# Designing a minibinder for an ASCH domain-containing protein

The target is an ASCH domain-containing protein from Planctomycetota.

Target sequence: MKTGALPLTPIDSETARSPLPVEGPRHHLVVLYDEYIDKMLDGRKQIECRLSLVRRAPYETVRSGDILWFKPPSRPIRAMARAGACRFVKLDRPHDVGGIASTYNELIAAPAEFFASAASWARYVSLIWIDWVMAISPLAVAKRDQRSWVVLDGPPSPGKFIGPVESSQRGEPAQTRSQPR

Starting binder sequence: MEMSEAQVKEAIDMIIYLMREEGIYSKKEALESIKSFLKEQPDKEDSNIKYLAKKLGMTEEELKKALE

Structure prediction before any mutation:
């Protein structure tokens, strides 16, 4: 089928806002290095890409209209964004990650090493277009979860704990991979 | 990032919502975020100031002083 190649722009990018679910947008804590947050803020990066070996957030979890909270490692949240179109691709062959890179990296703005090093293991790809992004006053959170993508119960609050809870998500394998420094 | 006028208003609306309804930001913190944001959108600053002043129930002069 010809639909295996994803477009550079979202197919439905003209939709101002889809009707939100009854519960409103999900919120996500998204850990990535300052370099990539800066590239989003200046417009060079318009797609967030996450690769994983197993099915894990954000794969088939983030939705258009969700709010993303960008945080560098070990420092406060410094930007907020609205997710636009979301595309999820299951890779059947090891070399398919190269196709993702050739198609999307102009807007993902990651070093080629990110994709090359993932070619031996990546099976799930999440592509999240950023509708808008805004630098915000730093919002400190207490994070003990080592995952680089965490679905939150609502907007993050100062000092509230973010991490493995009694919900028994302990023992889950390593998280999705974010772009390296 | 270059944003449409509607997207800029949506981002401002979200910060104000977080301040007013969720209590995540004080008014000072919300304005600091918006100040930085408006500097990234300089060609739309006048319309954004008008929109924000209206949302906050302030005059534009009061708002500009608060953002200094």
């Amino acid at each position: 089928m010809k639909t295996g190649a994803l477009p550079l722009t979202p197919i439905d990018s003209e939709t101002a806002r889809s009707p939100l679910p009854v519960e409103g947008p999900r919120h996500h804590l998204v850990v990535l290095y300052d370099e990539y947050i800066d590239k989003m803020l200046d417009g060079r990066k318009q797609i967030e890409c996450r690769l994983s070996l197993v099915r894990r957030a954000p794969y088939e979890t983030v939705r258009s209209g969700d709010i993303l909270w960008f945080k560098p490692p070990s420092r406060p949240i410094r930007a907020m964004a609205r997710a636009g179109a979301c595309r999820f691709v299951k890779l059947d062959r090891p070399h398919d990650v190269g196709g993702i890179a050739s198609t999307y990296n102009e807007l993902i703005a990651a070093p080629a090493e990110f994709f090359a090093s993932a070619a031996s293991w990546a099976r799930y790809v999440s592509l999240i277009w950023i509708d808008w992004v805004m630098a915000i006053s730093p919002l400190a959170v207490a994070k003990r979860d080592q995952r680089s993508w965490v679905v939150l119960d609502g907007p993050p609050s100062p000092g509230k704990f973010i991490g493995p809870v009694e919900s028994s998500q302990r023992g889950e394998p390593a998280q999705t991979r974010s772009q390296p420094r | 990032m270059e944003m449409s006028e509607a997207q800029v208003k949506e981002a401002i609306d979200m910060i104000i919502y977080l301040m007013r309804e969720e209590g995540i930001y004080s008014k000072k913190e919300a304005l600091e975020s918006i100040k930085s944001f408006l500097k990234e959108q300089p060609d739309k600053e006048d319309s954004n100031i008008k929109y924000l002043a209206k949302k906050l129930g302030m005059t534009e002069e009061e708002l500009k002083k608060a953002l200094e």

All structures and binding effects here are model predictions, and experiments might show something different.

## The two helices and their connecting loop

Design 1 changes binder methionine 14 to isoleucine and tyrosine 25 to glutamine. Met14 rests against target Ile67, Met80 and Trp132, while Tyr25 touches target Ile136 and hydrogen-bonds to the Ser137 backbone. Can these changes be regarded as beneficial for binding?

Prediction: No, they are strongly detrimental and are dropped. No reliable bound structure emerges, so contacts cannot show which change is responsible.

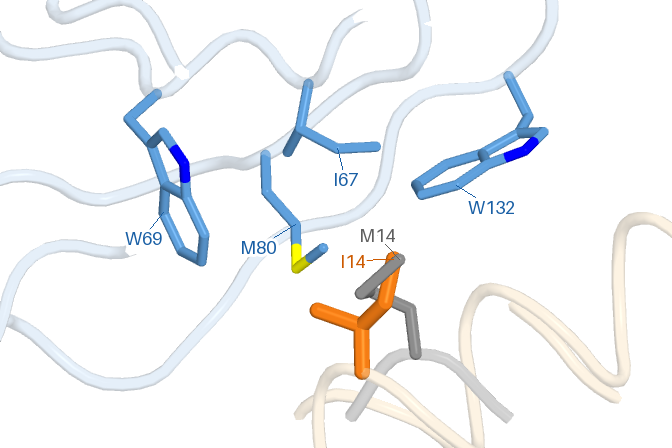
Binder methionine 14 to isoleucine, with the old side chain gray, the new one orange, and target Ile67, Trp69, Met80 and Trp132 blue. Only one of the repeated predictions is pictured each time, with dashes for its possible hydrogen bonds; the text follows the consensus of the predictions, so the two can differ.

Design 2 changes glutamate 2 to lysine and isoleucine 15 to tryptophan. Glu2 makes no lasting target contact, and Ile15 touches target Met80 and Met134. Would this be a step backward?

Prediction: No, a step forward, and both changes are kept. Trp15 contacts target Met134, binder Leu18 gains target Met80, and binder Ile24 loses target Pro155. Rearranged hydrophobic packing may help, though Lys2 could also contribute.

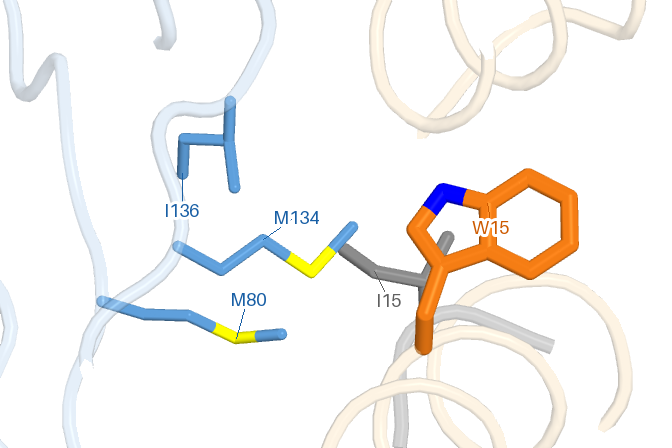
Binder isoleucine 15 to tryptophan, with target Met80, Met134 and Ile136.

Design 3 changes isoleucine 34 to leucine in the second helix, where Ile34 only grazes target Met134. What is the likely effect?

Prediction: Likely no real change in binding, so Ile34 stays. Leucine is equally peripheral, which may explain the result, although binder Trp15 gains contact with target Ile136.

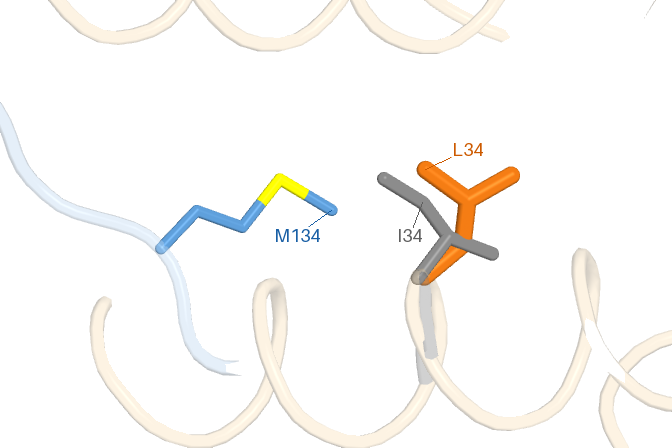
Binder isoleucine 34 to leucine, with target Met134.

Design 4 changes alanine 11 to serine and isoleucine 24 to threonine. Ala11, in the first helix, lies against target Trp132, and Ile24, in the loop, meets target Ser157 and Pro158. Is binding worse or better?

Prediction: Much worse, and neither change is kept. The binder cannot be placed reliably. Both changes put hydroxyl groups at nonpolar contacts, a plausible but unconfirmed cost.

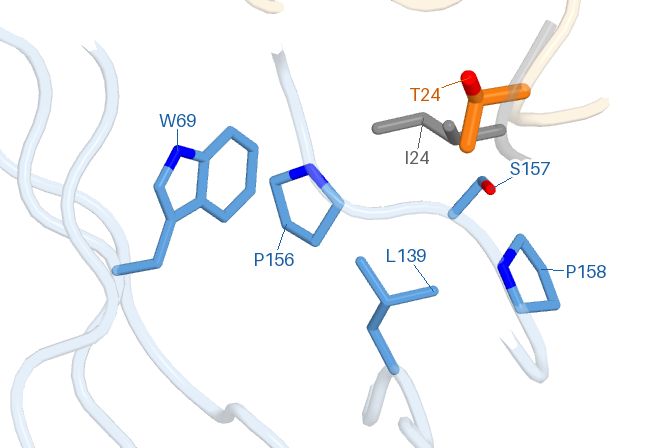
Binder isoleucine 24 to threonine, overlaid on the earlier design's pose, with target Trp69, Leu139, Ser157 and Pro158.

Design 5 changes phenylalanine 37 to leucine in the second helix, where Phe37 leans on target Met134. Can this be regarded as beneficial?

Prediction: No, it is inconsequential and is not adopted. Leu37 still reaches target Met134, and binder Trp15 gains target Met80 and Ile136. An aromatic ring appears unnecessary at position 37.

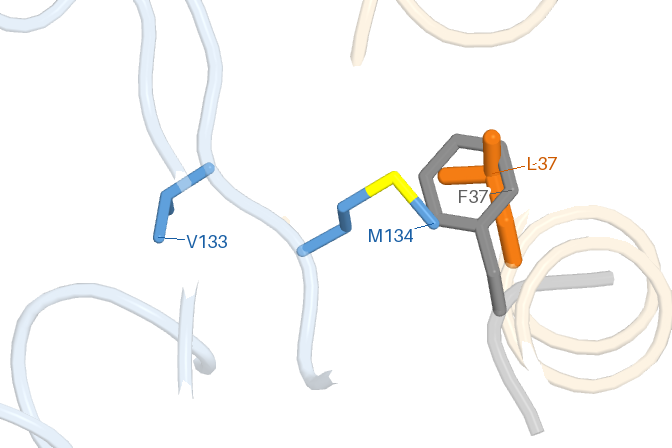
Binder phenylalanine 37 to leucine, with target Val133 and Met134.

## Polar and hydrophobic positions along the helices

Design 6 changes glutamate 10 to glutamine and glutamate 40 to alanine. Glu10 forms a salt bridge with target Arg82 and touches target Trp132, whereas Glu40 has no stable target partner. Would this set the binder back?

Prediction: No, binding improves, and both changes carry forward. Gln10 only brushes those target residues, and Ala40 makes no lasting contact. The contacts do not explain the gain, but the salt bridge seems dispensable.

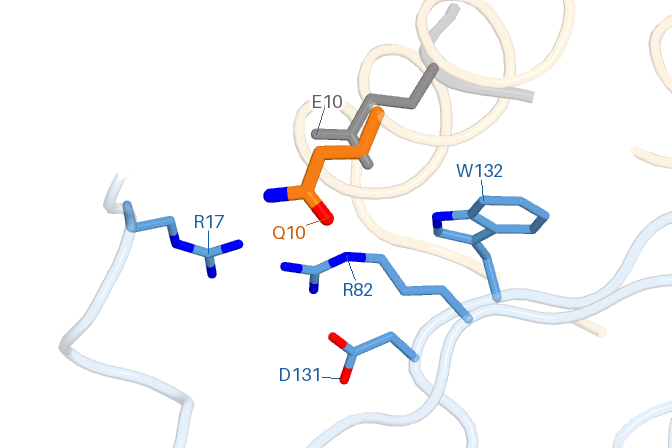
Binder glutamate 10 to glutamine, with target Arg17, Arg82, Asp131 and Trp132.

Design 7 changes serine 36 to leucine, at a second-helix position without consistent target contact. What effect is likely?

Prediction: Likely a gain in binding, and Leu36 is kept. It packs against target Ile136, and binder Ser33 hydrogen-bonds to the target Ser137 backbone, although binder Leu18 loses target Met80. Leucine probably covers hydrophobic surface that serine is too short to reach.

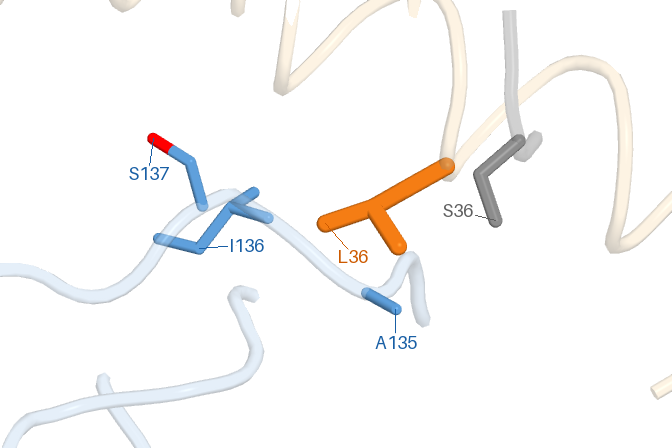
Binder serine 36 to leucine, with target Ala135, Ile136 and Ser137.

Design 8 changes methionine 19 to tyrosine and phenylalanine 37 to leucine. Met19, in the first helix, has no regular target contact, and Phe37 touches target Met134. Is binding worse or better?

Prediction: Much better, making this the best design so far. Leu37 retains target Met134, while Tyr19 finds no steady target partner. Binder Gln7 gains a hydrogen bond to target Asp131, and binder Trp15 reaches target Ile136. Binder Tyr25 leaves that isoleucine and moves its hydrogen bond from the backbone of target Ser137 to that of Pro156, while binder Met14 loses target Trp132. Since Leu37 alone is neutral in design 5, Tyr19 may act indirectly or in combination with other changes.

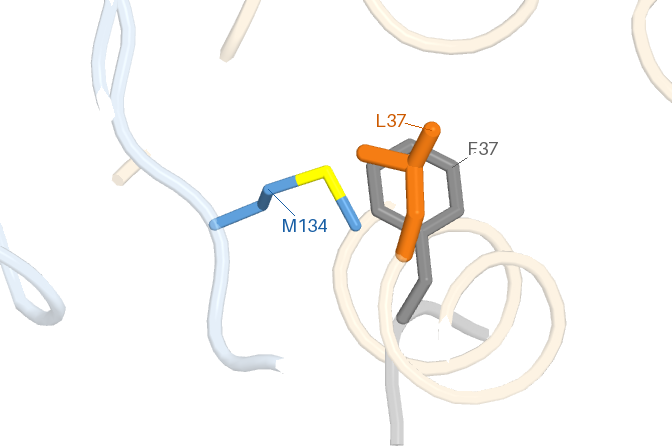
Binder phenylalanine 37 to leucine, with target Met134.

## Around target Met80, Trp132 and Met134

Design 9 changes methionine 3 to isoleucine, methionine 14 to leucine and tyrosine 25 to tryptophan. Met3 touches target Trp132, and Met14 touches target Ile67 and Met80. Tyr25 meets target Leu139 and Pro158 and hydrogen-bonds to the Pro156 backbone. Can this set be considered beneficial?

Prediction: No, it is highly detrimental and is discarded. Ile3 and Leu14 preserve the old contacts, with Leu14 adding target Trp132, and binder Ile24 gains target Trp69. However, Trp25 touches only target Ile136, binder Gln7 loses a hydrogen bond to target Asp131, and binder Trp15 loses target Met80 and Met134. These losses may outweigh the added packing.

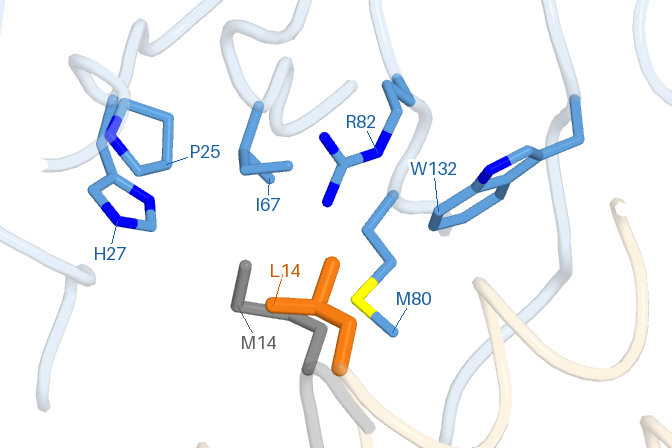
Binder methionine 14 to leucine, with target His27, Ile67, Met80 and Trp132.

Design 10 changes tryptophan 15 to valine, glutamate 22 to lysine and asparagine 48 to phenylalanine. Trp15 spans target Trp69, Met80, Met134 and Ile136, Glu22 touches target Pro155, and Asn48, in the third helix, lacks lasting contact. Would this be a step backward?

Prediction: No, a step forward, and all three are kept. Val15 touches only target Met134, Lys22 retains target Pro155, and Phe48 stays off the interface. Binder Gln10 settles against target Trp132, binder Ile24 takes over target Leu139 from binder Tyr25, and that tyrosine's hydrogen bond returns to the target Ser137 backbone. No single change can be credited, but bulk at position 15 appears optional.

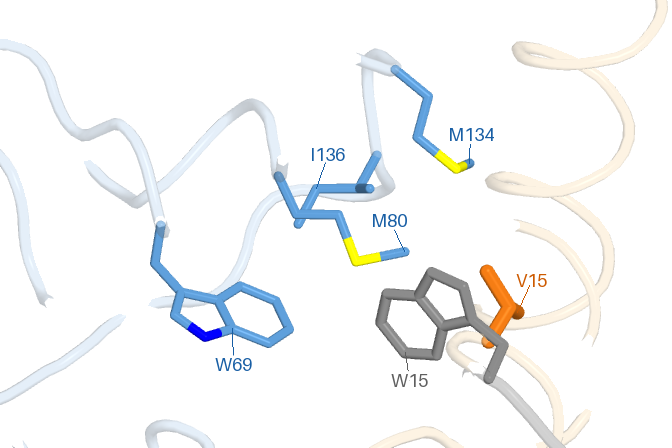
Binder tryptophan 15 to valine, with target Trp69, Met80, Met134 and Ile136.

Design 11 changes serine 33 to phenylalanine and leucine 37 to tryptophan. Ser33 touches target Ile136 and hydrogen-bonds to the Ser137 backbone, and Leu37 meets target Met134. What is the likely effect?

Prediction: Likely a large loss in binding, so both are dropped. No dependable bound arrangement is found. Phenylalanine cannot make serine's side-chain hydrogen bond, and two large rings may crowd this face of the helix.

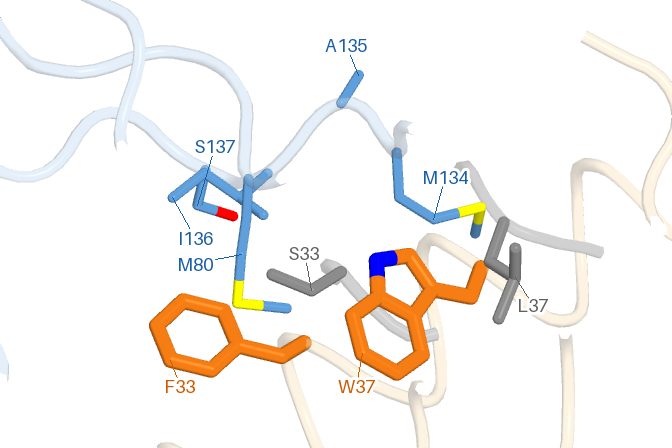
Binder serine 33 to phenylalanine and leucine 37 to tryptophan, with target Met134, Ile136 and Ser137.

Design 12 changes alanine 11 to tyrosine, where Ala11 sits against target Trp132. Is binding worse or better?

Prediction: Neither; it is about unchanged, and Ala11 stays. Tyr11 reaches target Met80, Trp132, Met134 and Ile136 and hydrogen-bonds to the Ala135 backbone. Binder Tyr17 and Ala40 also gain contacts, but binder Met1 loses its hold on target Leu41, Trp132 and Val133. The gains and losses may cancel.

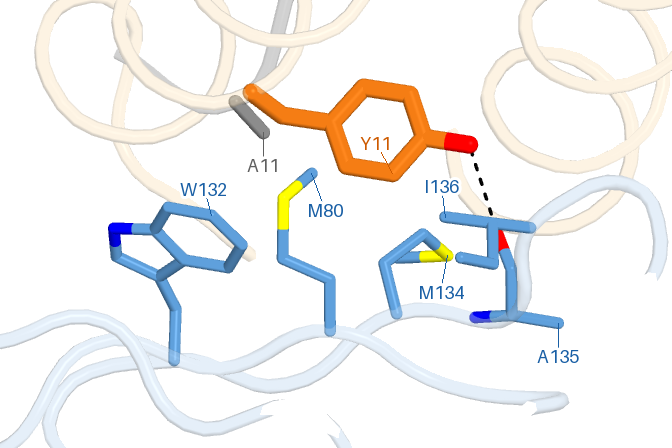
Binder alanine 11 to tyrosine, with target Met80, Trp132, Met134, Ala135 and Ile136.

Design 13 changes glutamine 10 to glutamate and methionine 14 to isoleucine. Gln10 touches and hydrogen-bonds to target Trp132, and Met14 lies on target Ile67 and Met80. Can this pair be regarded as beneficial?

Prediction: No, it is inconsequential and is not kept. Those contacts persist, Glu10 restores the salt bridge to target Arg82, and Ile14 adds target Trp132. Binder Gln7 loses a hydrogen bond to target Asp131, perhaps offsetting the additions. The tolerance for Ile14 suggests that Gln25 is the greater problem in design 1.

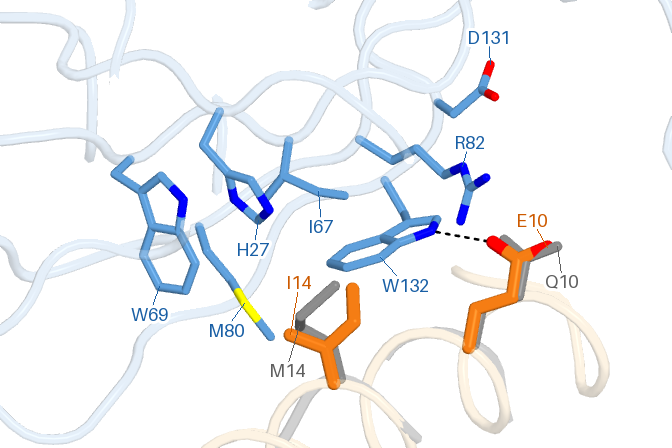
Binder methionine 14 to isoleucine and glutamine 10 to glutamate, with target Ile67, Met80, Arg82 and Trp132.

## The amino terminus, first helix and loop

Design 14 changes methionine 1 to threonine, lysine 9 to phenylalanine and leucine 18 to phenylalanine. Met1 shares a backbone hydrogen bond with target Leu41 and touches target Ile130, Trp132 and Val133. Lys9 has no stable target contact, and Leu18 meets target Trp69 and Pro155. Would this set the binder back?

Prediction: Yes, binding worsens greatly, and none is kept. Thr1 retains only the backbone bond, Phe9 finds no target partner, and Phe18 adds target Met80. Binder Ile24 and Tyr25 lose target Leu139 and Ser137, respectively. Lost contacts at both the terminus and the loop probably contribute.

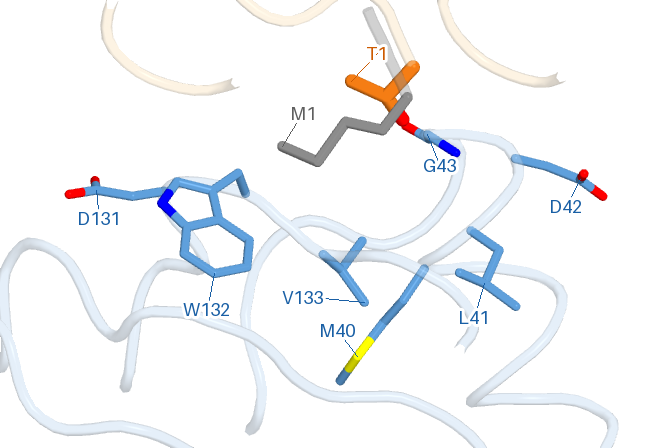
Binder methionine 1 to threonine, with target Leu41, Asp131, Trp132 and Val133.

Design 15 changes alanine 11 to leucine and isoleucine 24 to valine. Ala11 touches target Trp132, and Ile24 nestles among target Leu139, Pro155 and Ser157. What is the likely effect?

Prediction: Likely a large loss in binding, and both are discarded. There is no trustworthy bound structure to explain it. Because position 11 tolerates tyrosine, size alone there seems an unlikely cause, and shortening Ile24 may matter, though neither change is tested alone.

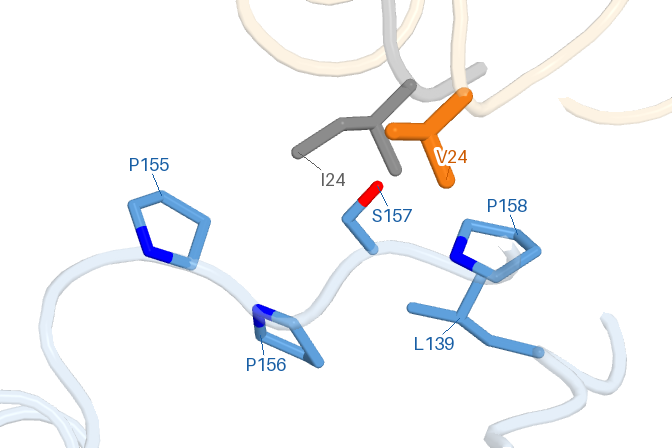
Binder isoleucine 24 to valine, with target Leu139, Pro155, Ser157 and Pro158.

## The whole interface

Design 10 is the best overall, with predicted binding far better than that of the starting binder. It carries Lys2, Gln10, Val15, Tyr19, Lys22, Leu36, Leu37, Ala40 and Phe48.

Final binder sequence: MKMSEAQVKQAIDMVIYLYREKGIYSKKEALESIKLLLKAQPDKEDSFIKYLAKKLGMTEEELKKALE

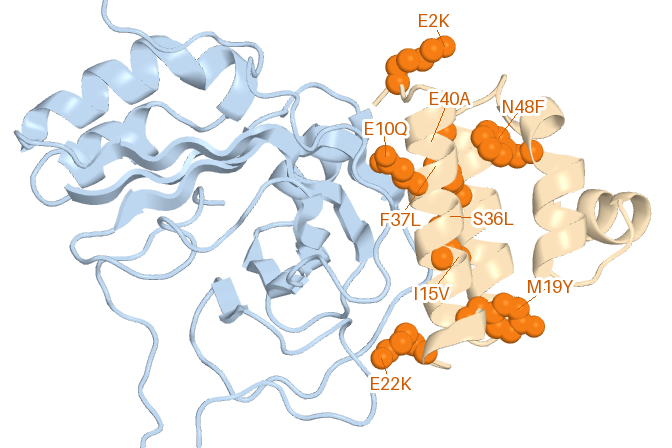
The final complex, with the target pale blue, the binder pale orange, and side chains that differ from the start as orange spheres.

The predictions favor a mostly aliphatic binding face. Binder Met1, Met3 and Ala11 surround target Trp132, binder Met14 covers target Ile67 and Met80, and binder Leu18 and Ile24 together meet target Trp69, Leu139 and Pro155. Modest hydrophobic side chains at binder positions 15 and 37 suffice for target Met134, and binder Leu36 against target Ile136 is the only gain traced to a single change.

They also favor hydrogen-bonding side chains around this face: binder Gln7 for target Asp131, binder Gln10 for target Trp132, and binder Tyr25 and Ser33 for the target Ser137 backbone. Binder Tyr19 accompanies the largest predicted gain despite lacking direct contact, while a salt bridge to target Arg82 appears optional.

The predictions disfavor shortening binder Met1 or Ile24, replacing Tyr25, and placing large rings at both positions 33 and 37, although each warning comes from changes made in combination.